Reading the interface of a minibinder and a mouse LCCL domain

The target is the LCCL domain of mouse cysteine-rich secretory protein LCCL domain-containing 2.

Target sequence: MTQVVHCDTKMKDSCKGSTCNRYQCPAGCLSNKAKVFGSLFYESSSSICRAAIHYGVIDDRGGLVDVTRNGMVPFFVKSQKNGMESLSKYKPSSSF

Starting binder, 63 residues: DVSEEAAEEAAELVEELYERVKGRGAKEYARRIIRRRLKGNPEAKRLALYLYRNPRPSFRRHQ

Backbone model:
Amino acid sequence: MTQVVHCDTKMKDSCKGSTCNRYQCPAGCLSNKAKVFGSLFYESSSSICRAAIHYGVIDDRGGLVDVTRNGMVPFFVKSQKNGMESLSKYKPSSSF
Amino acid sequence: DVSEEAAEEAAELVEELYERVKGRGAKEYARRIIRRRLKGNPEAKRLALYLYRNPRPSFRRHQ
């Protein structure tokens, strides 16, 4: 089912039991300051909606996003995309 | 521990390949490019070969 989230909702904090693959993101998340780690695949403490803008599946107007999950990934490398710079993380961490 | 420089080089190439290499056989072709372009950097090559399609992109796009 679709979960309604905020610009700063982290992936790791969003799921409440069952399959959590679809999210409704509000408008205005480009100006939010929540962190995003990675590029293409993102670390689970990243903001869902800001990661979605960085990836390019939505823009600052928000919208529905569909997420995959990867499990553990050995590192995440930053990039500049779609008006946003993400952060690197050089430790194995959970990914979506 | 991974070298940050090797990880950055690998990630840059993997992202380029996701953007530019599409269609049937894309994985096989992309892996061949990785082996050729990173021939002189074994650590970056190993990381790029792992990263290409091992973690899937986090979001589904409309095709």

The site spans two neighboring surfaces. The binder's first and third helices lie against target loops bearing L40, F41, P74, F75, V77 and Y90. Its tail runs along target D66 to N70 and reaches a patch around Y42, Y55 and F96.

All structures and binding effects here are computed, and none of these binders has been made or assayed. Each mutant is built from and compared with the reference, the best design so far, initially the starting binder. Edits always name binder residues.

Mutant 1. What does Y50F+P55V do?

Prediction: The effect is positive. In the third helix, F50 rests on target P74 as the tyrosine did. At the start of the tail, V55 keeps proline's contact with target F41 and adds N70 and V73. Broader packing may explain the gain, though neither edit is tested alone. Both enter the reference.

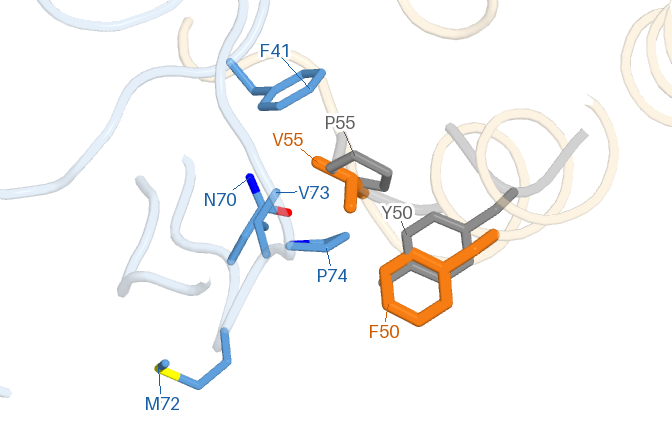
P55V and Y50F near target F41, V73 and P74, with old side chains gray, new ones orange and target residues blue. These views use one predicted model apiece and draw its polar contacts as dashes; the text follows the consensus of the predictions, so the two can differ.

Mutant 2. How does F50I+F59M fare?

Prediction: It has a negative effect. I50 still meets target P74, and M59 touches the same pocket as phenylalanine, including target Y42, A51, Y55 and F96. Next door, binder S58 loses hydrogen bonds to target L40 and Y42. A flexible methionine may fill this aromatic pocket less snugly than a ring.

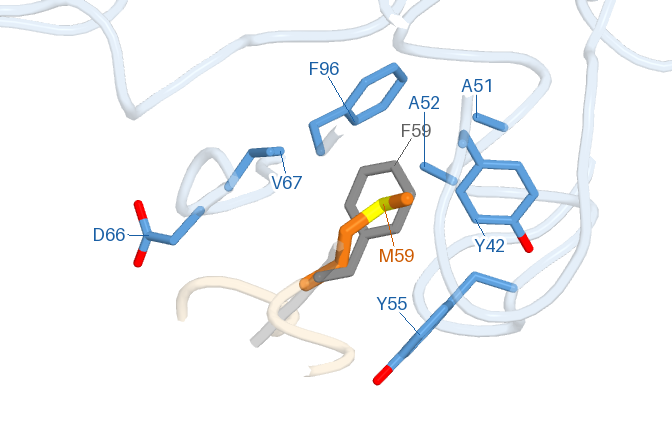
F59M among target Y42, A51, Y55 and F96.

Mutant 3. What follows from E4W+F50W+S58Y?

Prediction: A strongly negative effect. W4 stays on target Y90, and W50 touches V73 as well as P74. In the tail, S58 had hydrogen bonds to the target backbone at L40, Y42, T68 and F96. Y58 gives these up and lies against target D66, V67 and T68, suggesting that the ring cannot fit where serine sat.

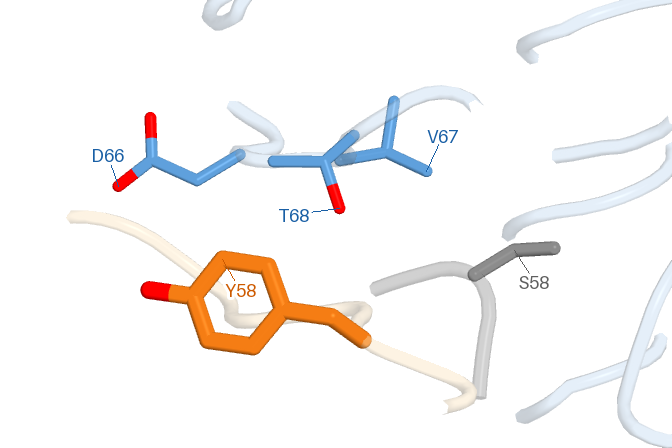
S58Y by target D66, V67 and T68, with the old binder laid onto the new pose.

Mutant 4. What happens with A10K+E15L+V55T?

Prediction: The effect is large and negative. The binder cannot be placed reliably, so there are no new contacts to interpret. Binder A10 had no steady partner, but leucine cannot reproduce E15's hydrogen bond to target S39 or its salt bridge to K81, and threonine makes V55's packing surface more polar. Either could contribute.

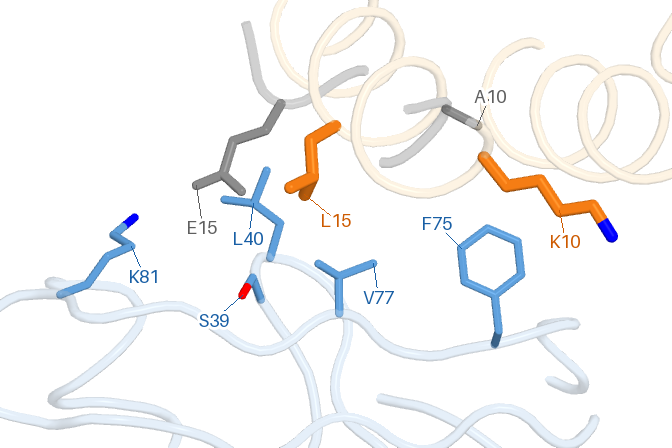
E15L and A10K with target S39, L40, V77 and K81.

Mutant 5. How does V55F+S58I+F59I compare?

Prediction: Its effect is sharply negative, and its bound arrangement is uncertain. The edits enlarge binder position 55, remove the hydroxyl at 58 and take away the ring at 59. Together they plausibly spoil the tail's fit.

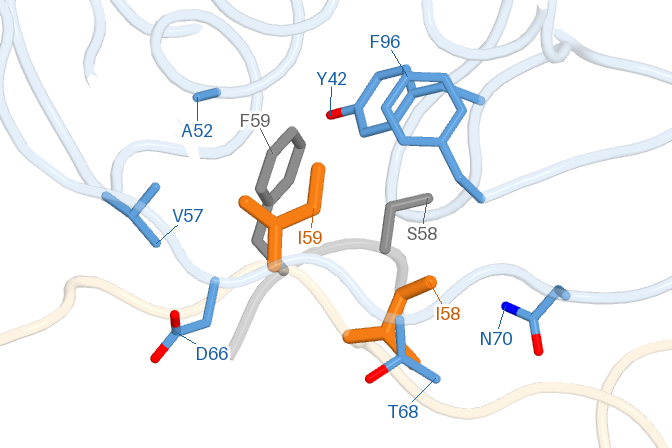
F59I and S58I near target Y42, A52, T68 and F96.

Mutant 6. What comes of E15Q+S58V?

Prediction: The pair has a strongly negative effect. Neutral Q15 touches target S39 and L40 without glutamate's hydrogen bond or salt bridge. V58 packs against target F41 and F96 and keeps the backbone pairing with T68, but loses the bonds to L40, Y42 and F96. Packing seems a poor substitute for these polar links.

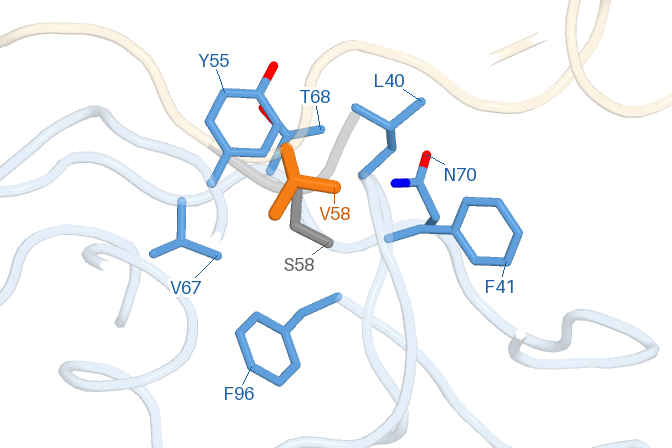
S58V beside target L40, F41, T68 and F96.

Mutant 7. What about E15L+S58I?

Prediction: Here the effect is heavily negative. L15 trades the polar links to target S39 and K81 for packing against S39 and L40. I58 touches target Y42, Y55 and F96, but bonds only to T68. Burying backbone groups without a hydrogen-bond partner is costly, which may apply here.

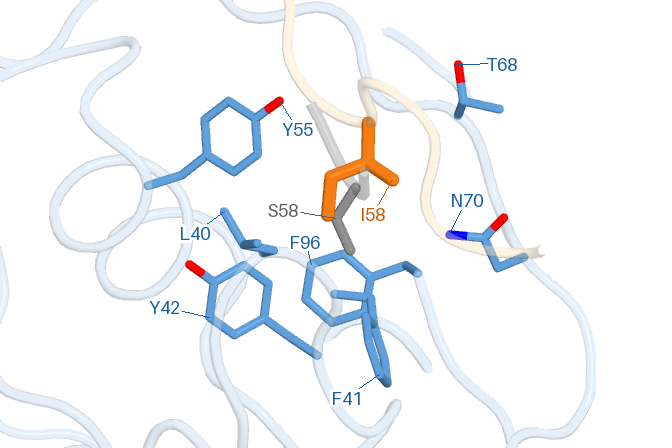
S58I with target Y42, Y55, T68 and F96.

Mutant 8. What does E4K+S58V+R60E change?

Prediction: A large negative effect results. K4 remains on target Y90, while V58 again lacks most of serine's hydrogen bonds. E60 preserves the backbone pairing with target D66 but sets a negative charge beside that aspartate, possibly adding repulsion.

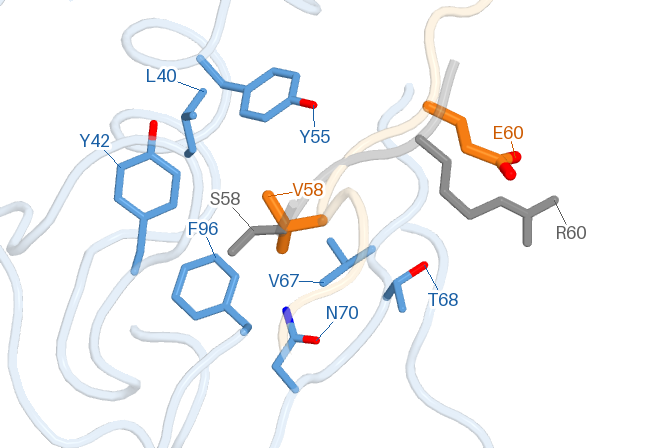
S58V and R60E with target Y42, Y55, T68 and F96.

Mutant 9. How does S58V+H62N turn out?

Prediction: The effect is negative by a wide margin. V58 retains only the target T68 hydrogen bonding. Near the tail's tip, H62 was bonded to target R22 and D66, whereas N62 turns to the backbone of L64. Losing S58 is the recurring suspect, though that shift could also matter.

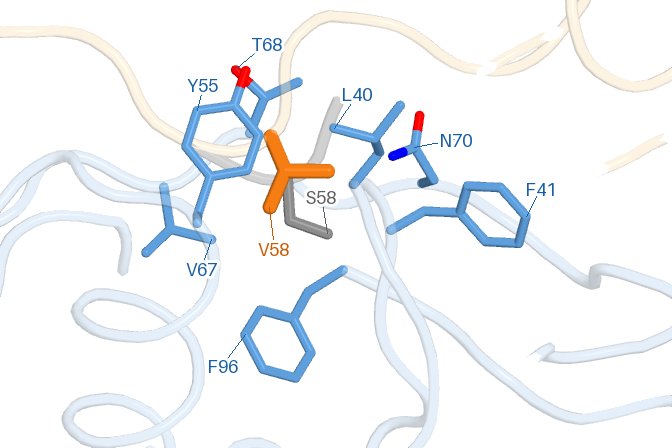
S58V near target F41, V67, T68 and F96.

Mutant 10. What is the result of E15L+V55Y+H62N?

Prediction: The effect is strongly negative. The binder's new tyrosine keeps valine's contacts and adds target P74 and a hydrogen bond to the M72 backbone. However, L15 only touches target L40, and N62 holds D66 but lets go of R22. With binder S58 intact, the lost links to target S39 and K81 are a plausible cause.

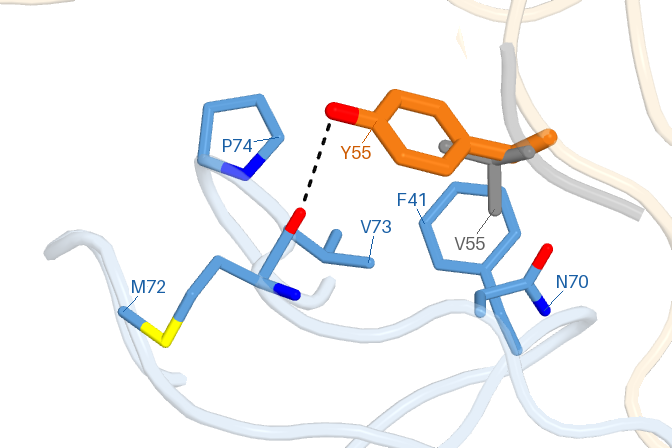
V55Y among target F41, N70, M72, V73 and P74.

Mutant 11. Where does E4R+V55Y+S58V lead?

Prediction: To a large negative effect. R4 still meets target Y90, and the new tyrosine leaves V73 and bonds to the L40 backbone. V58 loses the bonds to target L40, Y42 and F96, and binder P57 slips off target L40 and Y55. The tail appears less well seated.

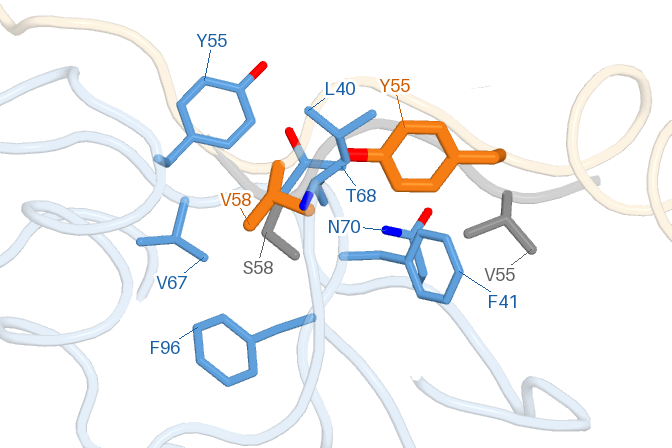
S58V and V55Y near target L40, F41, N70 and F96.

Mutant 12. What does A11S+F50V do?

Prediction: The effect is about neutral, and the reference stays. In the first helix, S11 touches target V77 as alanine did. V50 only grazes target P74, but binder L51 now reaches that proline, perhaps compensating for the missing ring.

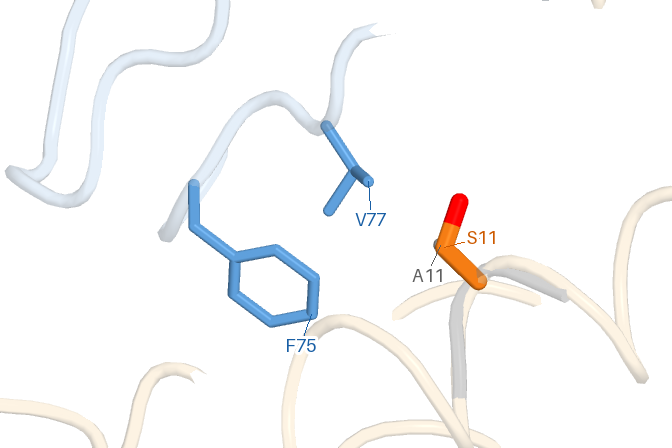
A11S beside target F75 and V77.

Mutant 13. How does E8V+F59M fare?

Prediction: This pair's effect is negative. V8 loses glutamate's hydrogen bond to target Y90 and hardly reaches the surface. M59 keeps phenylalanine's pocket partners. Both mutants carrying F59M fall behind, which suggests a preference for the ring that the pocket contacts alone do not reveal.

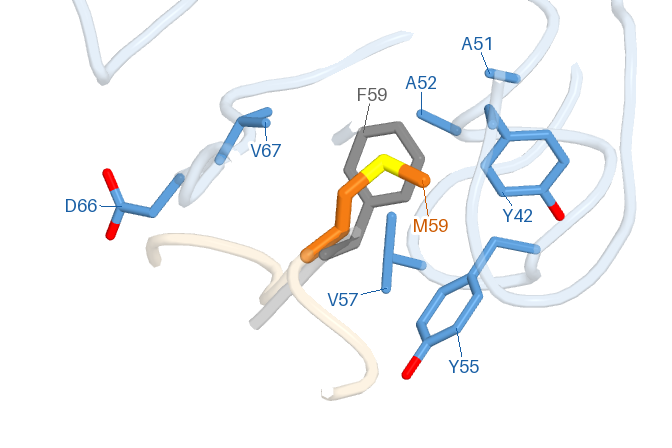
F59M with target Y42, A52, Y55 and V67.

Mutant 14. What happens with R56Y+P57W?

Prediction: A sharply negative effect follows. Y56 keeps the backbone bond to target N70 and adds packing against T68. W57 covers target L40, F41 and Y55 but loses proline's backbone bond to T68. Proline's rigidity may help shape the tail for this site.

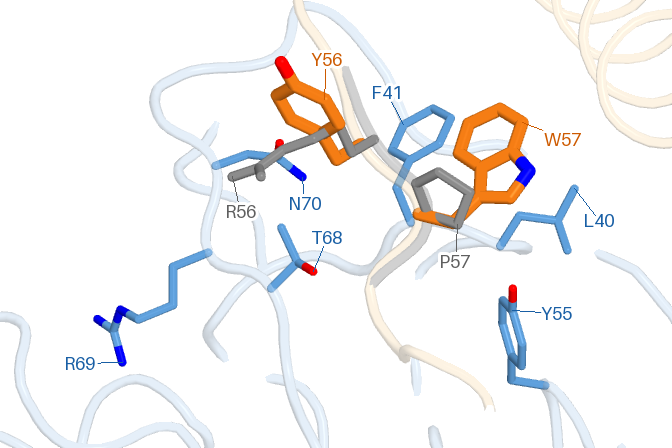
P57W and R56Y near target L40, Y55, T68 and N70.

Mutant 15. What follows from V2I+Y18I+E28P?

Prediction: The effect is slightly positive. I2 only brushes target P74 and F75, where valine packed against F75, and I18 takes over tyrosine's contact with target L40. Position 28, in the binder's second helix, has no steady target contact before or after. The contacts do not explain this small gain. All three edits join the reference.

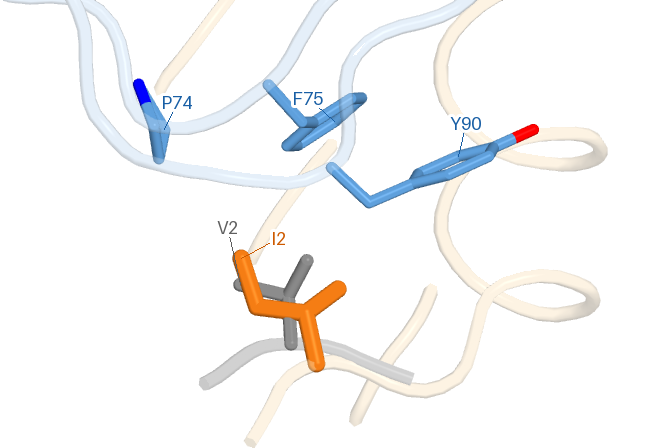
V2I with target P74, F75 and Y90.

Mutant 16. How does R36E+N54I compare?

Prediction: It has a positive effect. At the end of the third helix, N54 scarcely reached target N70, whereas I54 packs against V73, and binder L51 gains target P74. Neither residue at binder position 36 steadily contacts the target. A larger nonpolar patch is the likelier explanation, although the charge reversal could contribute. Both edits are carried forward.

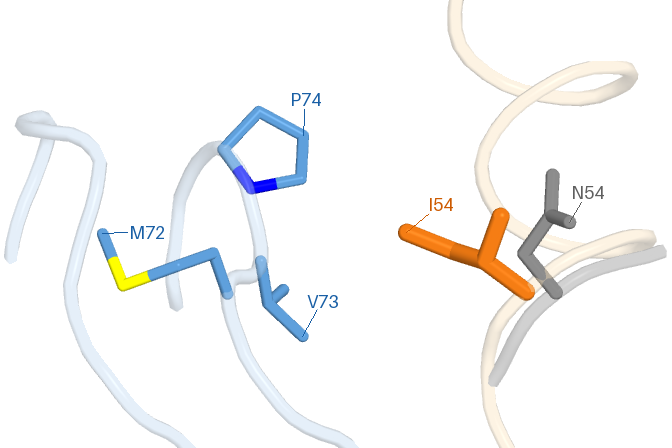
N54I beside target M72, V73 and P74.

Mutant 17. What comes of E8M+P57F+S58V?

Prediction: The effect is strongly negative, with no dependable model of the complex. The edits remove the glutamate bonded to target Y90, the tail's proline and the serine hydroxyl. Earlier mutants make a disturbed tail a reasonable guess.

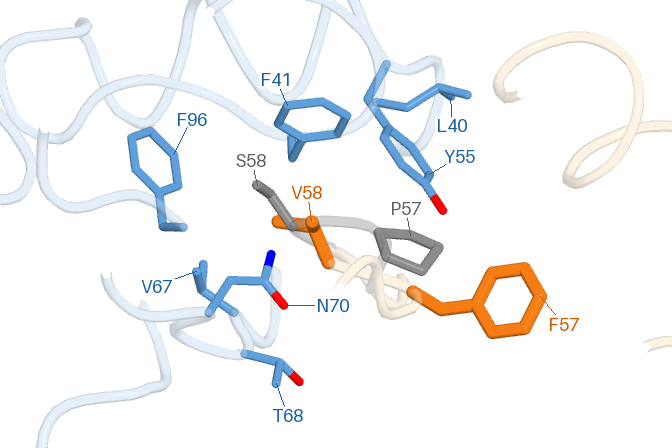
S58V and P57F with target L40, Y55, T68 and F96.

The best design is mutant 16, which carries V2I+Y18I+E28P+R36E+Y50F+N54I+P55V. Relative to the start, the predicted effect is large and positive, and the interface is modelled with confidence.

Final sequence: DISEEAAEEAAELVEELIERVKGRGAKPYARRIIRERLKGNPEAKRLALFLYRIVRPSFRRHQ

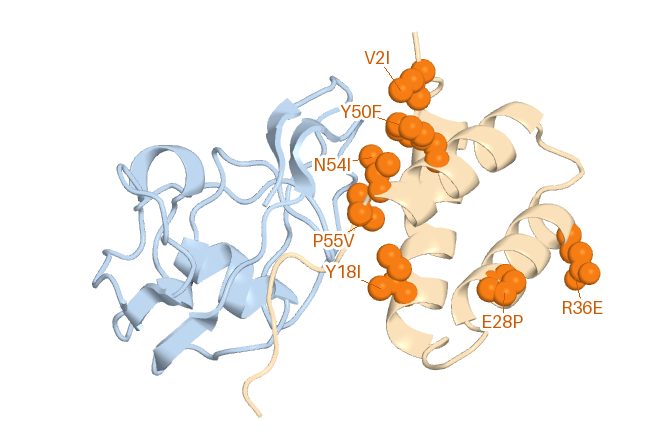
The whole final complex, with the target pale blue, the binder pale orange and side chains that differ from the start as orange spheres.

Because edits always come in groups, preferences at single positions are inferences. Above all, the predictions favor a closely fitted binder tail: proline at 57, a small serine at 58 to bond with the target backbone, and phenylalanine at 59 in the pocket lined by target Y42, Y55 and F96. Binder R60 continues the backbone pairing at target D66.

Along the first helix, they favor glutamate at 15, facing target S39 and K81, and perhaps at 8, facing Y90. Nonpolar binder residues L47, L51, I54 and V55 suit the target patch of F41, V73, P74 and F75, while binder position 50 appears to accept either phenylalanine or valine.

The predictions argue against bulky or branched residues at binder position 58, aromatic rings at 55 or 57, losing the ring at 59 or the charge at 15, and possibly placing an acid beside target D66. Added packing is favored where it leaves the polar links of the tail and first helix in place.